# A minibinder against limonene-1,2-epoxide hydrolase

Target, limonene-1,2-epoxide hydrolase from Hyphomicrobiales: MPSKKYSAYEGAEPYFELVRRALGDLVDGEHFFDIAADDIAYEVRYDLGWPRVVRGRADLMGQFGGYVGSIRIRSADKLIVNRADNGRVVVIEYEVHGTILATGAKYENRFCSIIELENRKITHWRDYMDSHAAWNALTASIA

Starting binder, 65 residues: MRRRFSSETEEKRQRFKEFLLDQLEFQIERLEELRDEDSGLSPESIDREIGSALDQMEIVDRTYP

The site centred on a glycine-rich helical stretch of the target, from Arg57 to Ser70. Ala8 and Tyr9, the loop around Leu48 and Trp50, and the helix carrying Trp135, Leu138 and Thr139 completed it. The binder's first helix made most of the starting contacts, with additions from a loop and the second helix. All structures and effects here came from prediction, and none was measured.

Each design made one replacement in the binder and was compared with the running best, initially the starting sequence.

## 1. Lys12 to His

Replacing Lys12 with His was predicted to destabilize the complex severely. The lysine, in the first helix, had rested against target Thr139, whereas the variant could not be placed reliably. A short, rigid ring may fit here less well than a flexible chain.

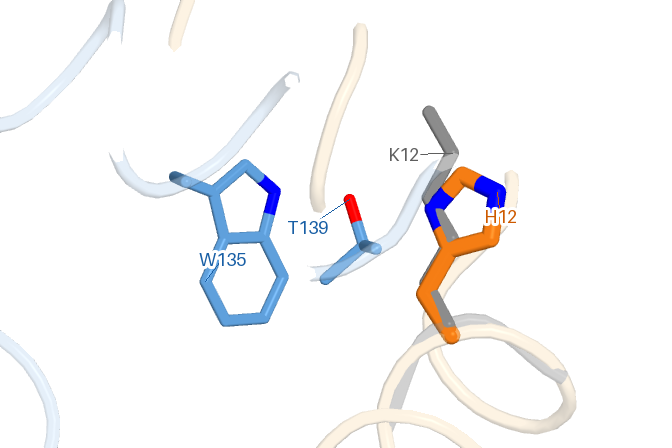
Lys12 to His, overlaid on the earlier pose near Trp135 and Thr139, with the old side chain gray, the new one orange and target residues blue. Throughout, dashed lines are the polar contacts of just the one model drawn; the discussion ignores those that don't recur across predictions.

## 2. Arg30 to Lys

With Lys in place of Arg30, the design was less likely to bind, by the model. From the first helix, the arginine had touched target Ala8, Tyr9 and Gly65 and hydrogen-bonded to Tyr9. Lysine kept the charge but reached only Gly65, so losing hold of the Ala8–Tyr9 loop probably caused the decline.

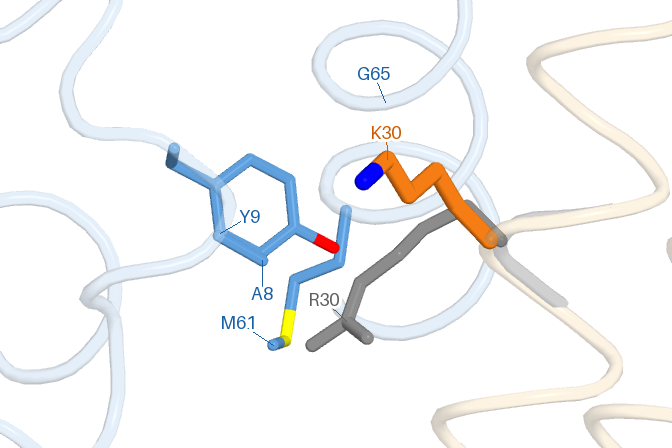
Arg30 to Lys, with target Ala8, Tyr9, Met61 and Gly65.

## 3. Phe26 to Leu

Changing Phe26 to Leu was predicted to diminish binding sharply. The first-helix ring had covered target Gly66 and Gly69, and leucine retained only Gly69. Binder Leu20 gained target Trp50, but binder Arg15, Gln23 and Arg30 lost target Ser141, Ser70 and Ala8, respectively. In this sequence, the smaller side chain seemed to unsettle the wider interface.

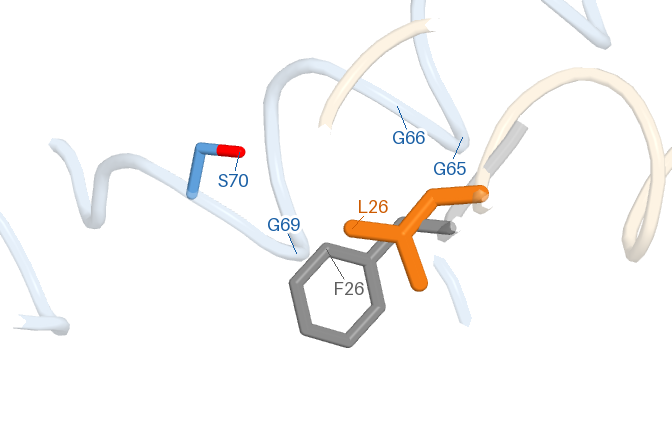
Phe26 to Leu, with target Gly65, Gly66, Gly69 and Ser70.

## 4. Gln56 to Leu

Leu in place of Gln56 was expected to hurt badly. This second-helix glutamine had made no consistent contact with the target, yet the variant had no dependable binding pose. The starting contacts did not explain the loss.

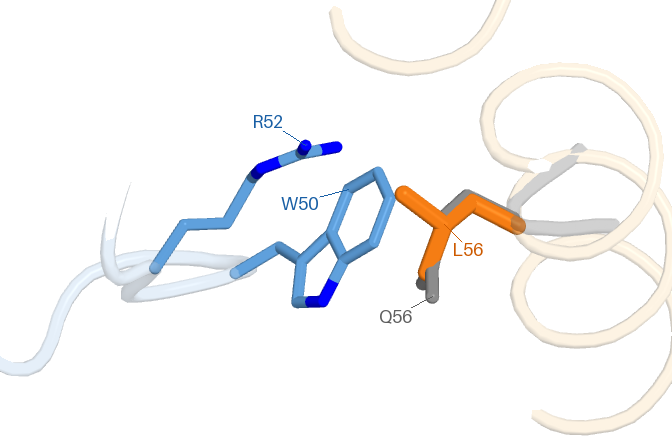
Gln56 to Leu, overlaid on the earlier pose near target Trp50 and Arg52.

## 5. Leu31 to Arg

The replacement of Leu31 with Arg was predicted to destabilize the complex greatly. Leucine had lain against target Gly62 from the first helix, and with arginine the binder's position became uncertain. Glycine lets a neighbouring helix approach closely, which may have left little room or water for a long, charged group.

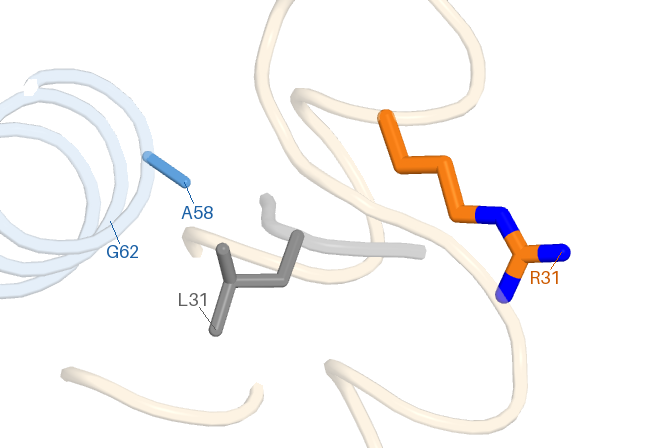
Leu31 to Arg, overlaid on the earlier pose near target Ala58 and Gly62.

## 6. Arg15 to Met

Exchanging Arg15 for Met made binding far less likely, by the model. This first-helix arginine had hydrogen-bonded to the backbone of target Thr139 and leaned on Thr139, Ala140 and Ser141. Methionine held no lasting contact. Helix ends expose backbone carbonyls, and this one probably needed a hydrogen-bond donor that methionine could not supply.

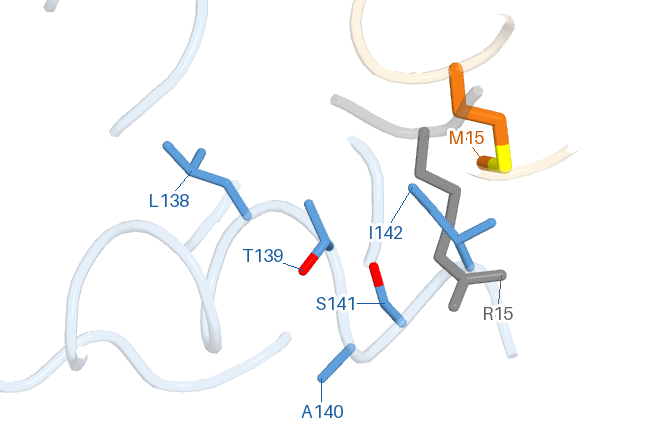
Arg15 to Met, with target Leu138, Thr139, Ala140 and Ser141.

## 7. Phe26 to Gly

Reducing Phe26 to Gly was expected to hurt considerably. The side chain covering target Gly66 and Gly69 was gone, and the model found no convincing arrangement of the complex. Glycine probably left a gap and may also have loosened the binder's helix.

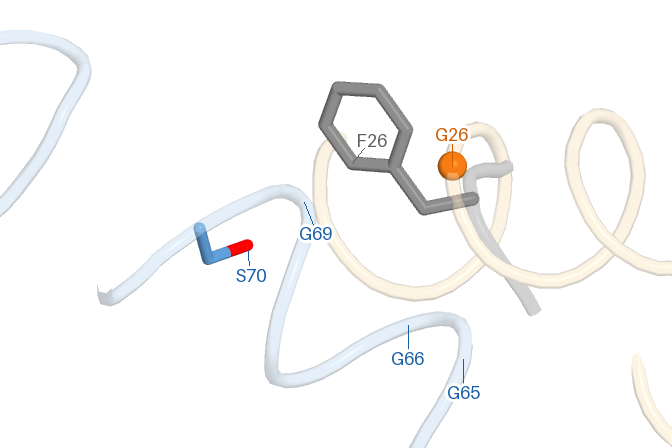
Phe26 to Gly, with target Gly65, Gly66, Gly69 and Ser70.

## 8. Gln56 to Val

Val at the Gln56 position was predicted to diminish binding drastically. As with leucine, there was no stable target contact to lose, yet the pose became unreliable. Both nonpolar replacements fared poorly, suggesting a role for the polar amide that the starting contacts did not reveal.

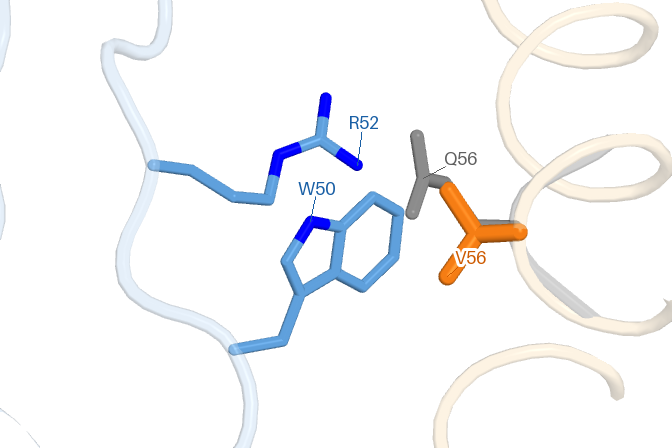
Gln56 to Val, overlaid on the earlier pose near target Trp50 and Arg52.

## 9. Phe16 to Met

Swapping Phe16 for Met was predicted to destabilize the complex substantially. The ring had nestled from the first helix among target Leu48, Trp135 and Leu138, and the variant lacked a well-defined pose. Methionine is also hydrophobic, so this patch probably required the breadth and rigidity of a ring.

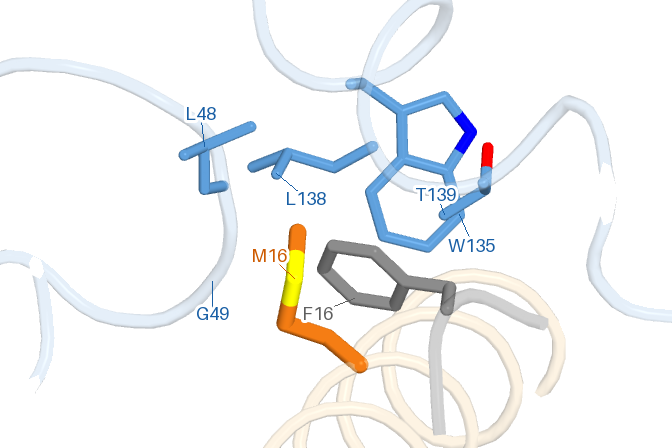
Phe16 to Met, with target Leu48, Trp135, Leu138 and Thr139.

## 10. Lys12 to Arg

Changing Lys12 to Arg left predicted binding about the same. Arginine preserved the contact with target Thr139 and added a hydrogen bond to it, which perhaps only replaced one to water. The starting sequence remained the running best.

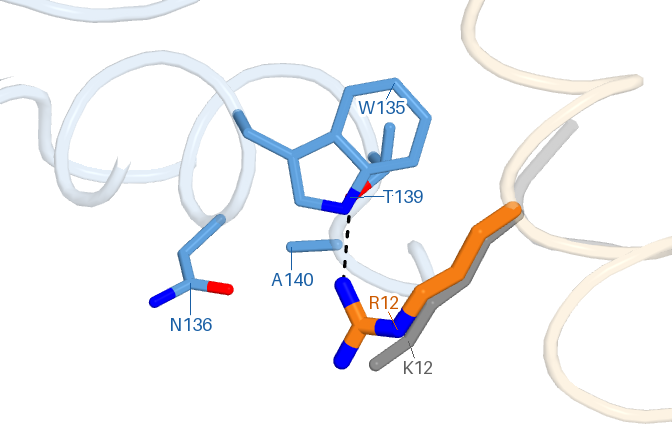
Lys12 to Arg, with target Trp135, Asn136, Thr139 and Ala140.

## 11. Glu49 to Ala

Replacing Glu49 with Ala was predicted to boost binding. The second-helix glutamate had touched target Ala58 and Asp59, bringing its negative charge close to the aspartate's. Alanine gave up Ala58 but stayed against Asp59, and binder Leu20 picked up target Trp50. Relief of the repulsion was the likely benefit. This design became the running best.

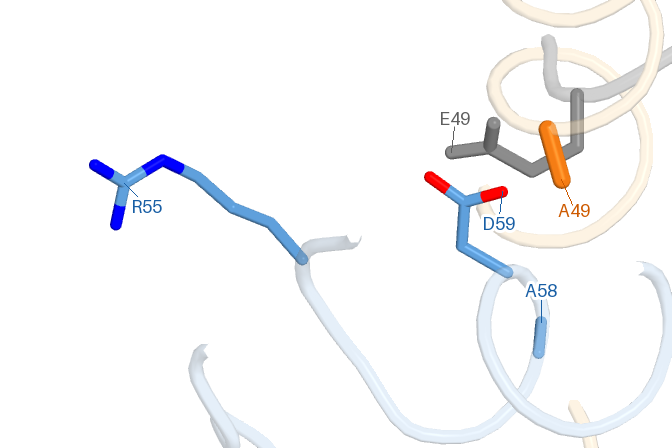
Glu49 to Ala, with target Arg55, Ala58 and Asp59.

## 12. Gln27 to Lys

Lys in place of Gln27 was predicted to stabilize the complex. It kept the first-helix glutamine's contacts with target Gly62 and Gln63, while adding a hydrogen bond to Gln63 and a salt bridge to Asp59. These apparently outweighed the contact lost between binder Gln23 and target Ser70. The running best now carried both Ala49 and Lys27.

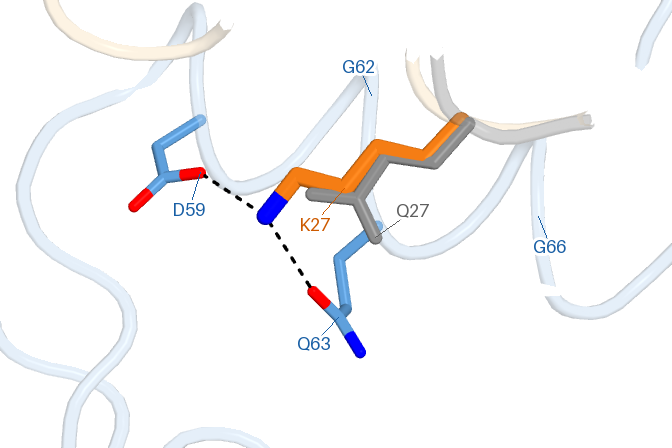
Gln27 to Lys, with target Asp59, Gly62, Gln63 and Gly66.

## 13. Lys12 to Leu

The replacement of Lys12 with Leu was expected neither to help nor to hurt. Leucine sat against target Thr139 as lysine had, suggesting that an aliphatic contact sufficed without the charge. Lys12 was retained.

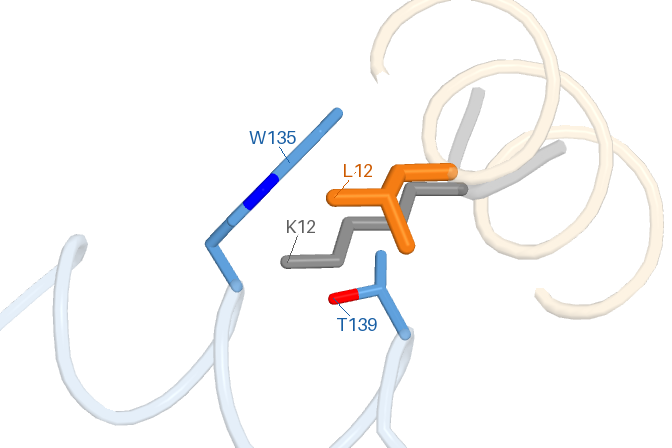
Lys12 to Leu, with target Trp135 and Thr139.

## 14. Phe26 to Leu

Phe26 to Leu, now made alongside Ala49 and Lys27, left the design about as likely to bind, by the model. Leucine again kept target Gly69 and lost Gly66, but the wider losses of design 3 did not recur. The improved interface around target Asp59 may have made the ring less necessary. Phe26 stayed in the running best.

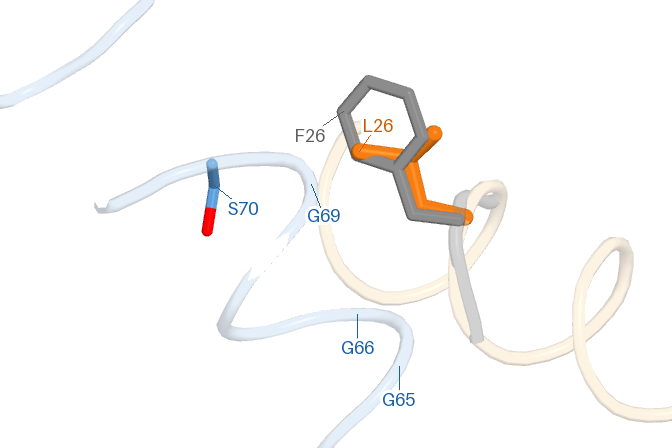
Phe26 to Leu, with target Gly65, Gly66, Gly69 and Ser70.

## 15. Arg30 to Met

Exchanging Arg30 for Met had little effect on predicted stability, and it was not carried forward. Methionine lost the hydrogen bond to target Tyr9 but still touched Ala8, Tyr9 and Gly65, while binder Leu41 gained target Met61. Covering the loop thus seemed more important than charge, although the earlier lysine had been tested in a different background.

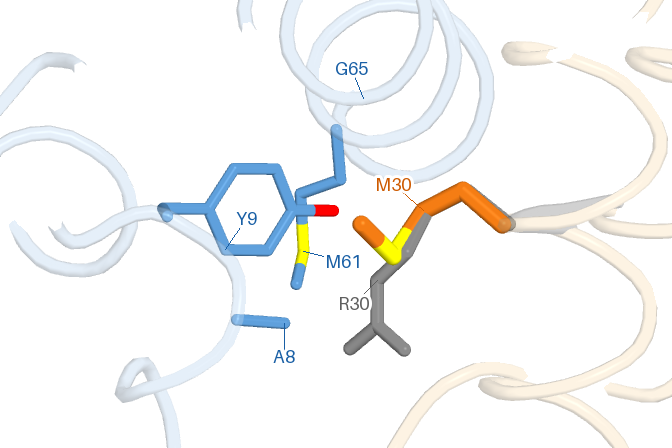
Arg30 to Met, with target Ala8, Tyr9, Met61 and Gly65.

## 16. Ala49 to Leu

Enlarging Ala49 to Leu was predicted to diminish binding steeply. Alanine had fitted against target Asp59, whereas the leucine variant had no trustworthy placement. Removing the negative charge was apparently not enough, as a branched, nonpolar side chain may have crowded the aspartate or cut it off from water.

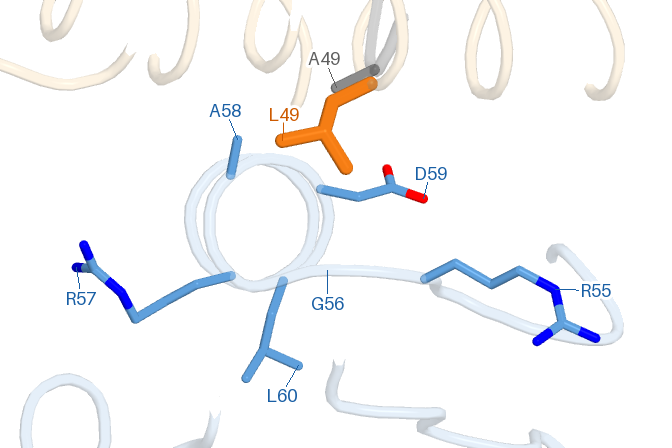
Ala49 to Leu, overlaid on the earlier pose near target Arg57, Ala58 and Asp59.

## 17. Lys12 to Arg

Lys12 to Arg, repeated in the newer background, left predicted binding essentially unchanged. Arginine again touched and hydrogen-bonded to target Thr139, and the extra bond seemed to add little. The running best kept its lysine.

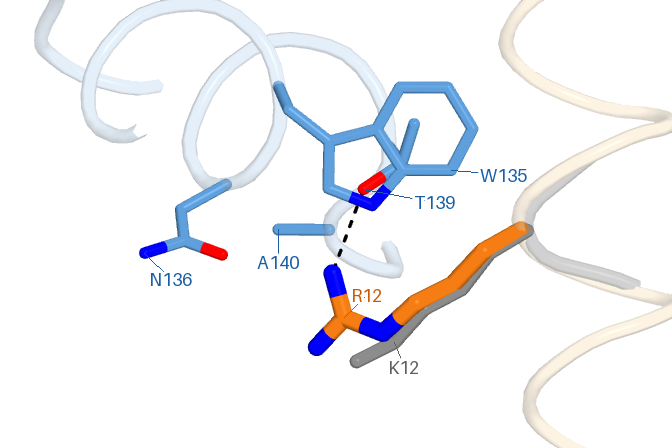
Lys12 to Arg, with target Trp135, Asn136, Thr139 and Ala140.

## The final design

The best overall was design 12, combining Glu49 to Ala with Gln27 to Lys: MRRRFSSETEEKRQRFKEFLLDQLEFKIERLEELRDEDSGLSPESIDRAIGSALDQMEIVDRTYP

It was far more likely to bind than the start, by the model, and its interface was predicted with confidence. Binder Gln56 now hydrogen-bonded to the backbone of target Gly49 and touched Pro51, a possible clue to its earlier sensitivity.

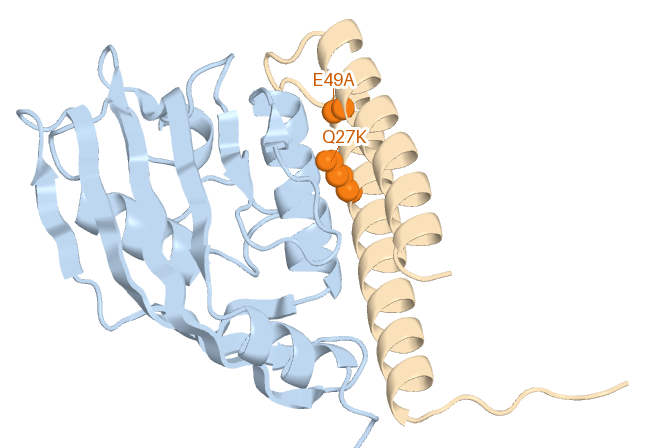
The final complex, with the target pale blue, the binder pale orange and the changed side chains, Lys27 and Ala49, as orange spheres.

## What this target wants

The predictions favored a helix lying closely along the target's glycine-rich stretch. Around target Asp59, they favored a positive partner at binder position 27 and a small, neutral residue at 49, rather than an acidic or bulky one.

They also favored keeping binder Phe16 in the hydrophobic patch of target Leu48, Trp135 and Leu138, and binder Arg15 donating a hydrogen bond to the target's Thr139 backbone. Methionine substituted poorly for either. Binder position 31 preferred leucine to arginine against target Gly62, and position 56 preferred polar glutamine to leucine or valine.

Other binder positions allowed some choice. Phenylalanine was safest at 26, where glycine fared badly and leucine was tolerated only in the improved background. Position 30 suited a side chain covering target Ala8 and Tyr9, as arginine and methionine did and lysine did not. At position 12, the predictions accepted lysine, arginine or leucine against target Thr139 and argued against histidine.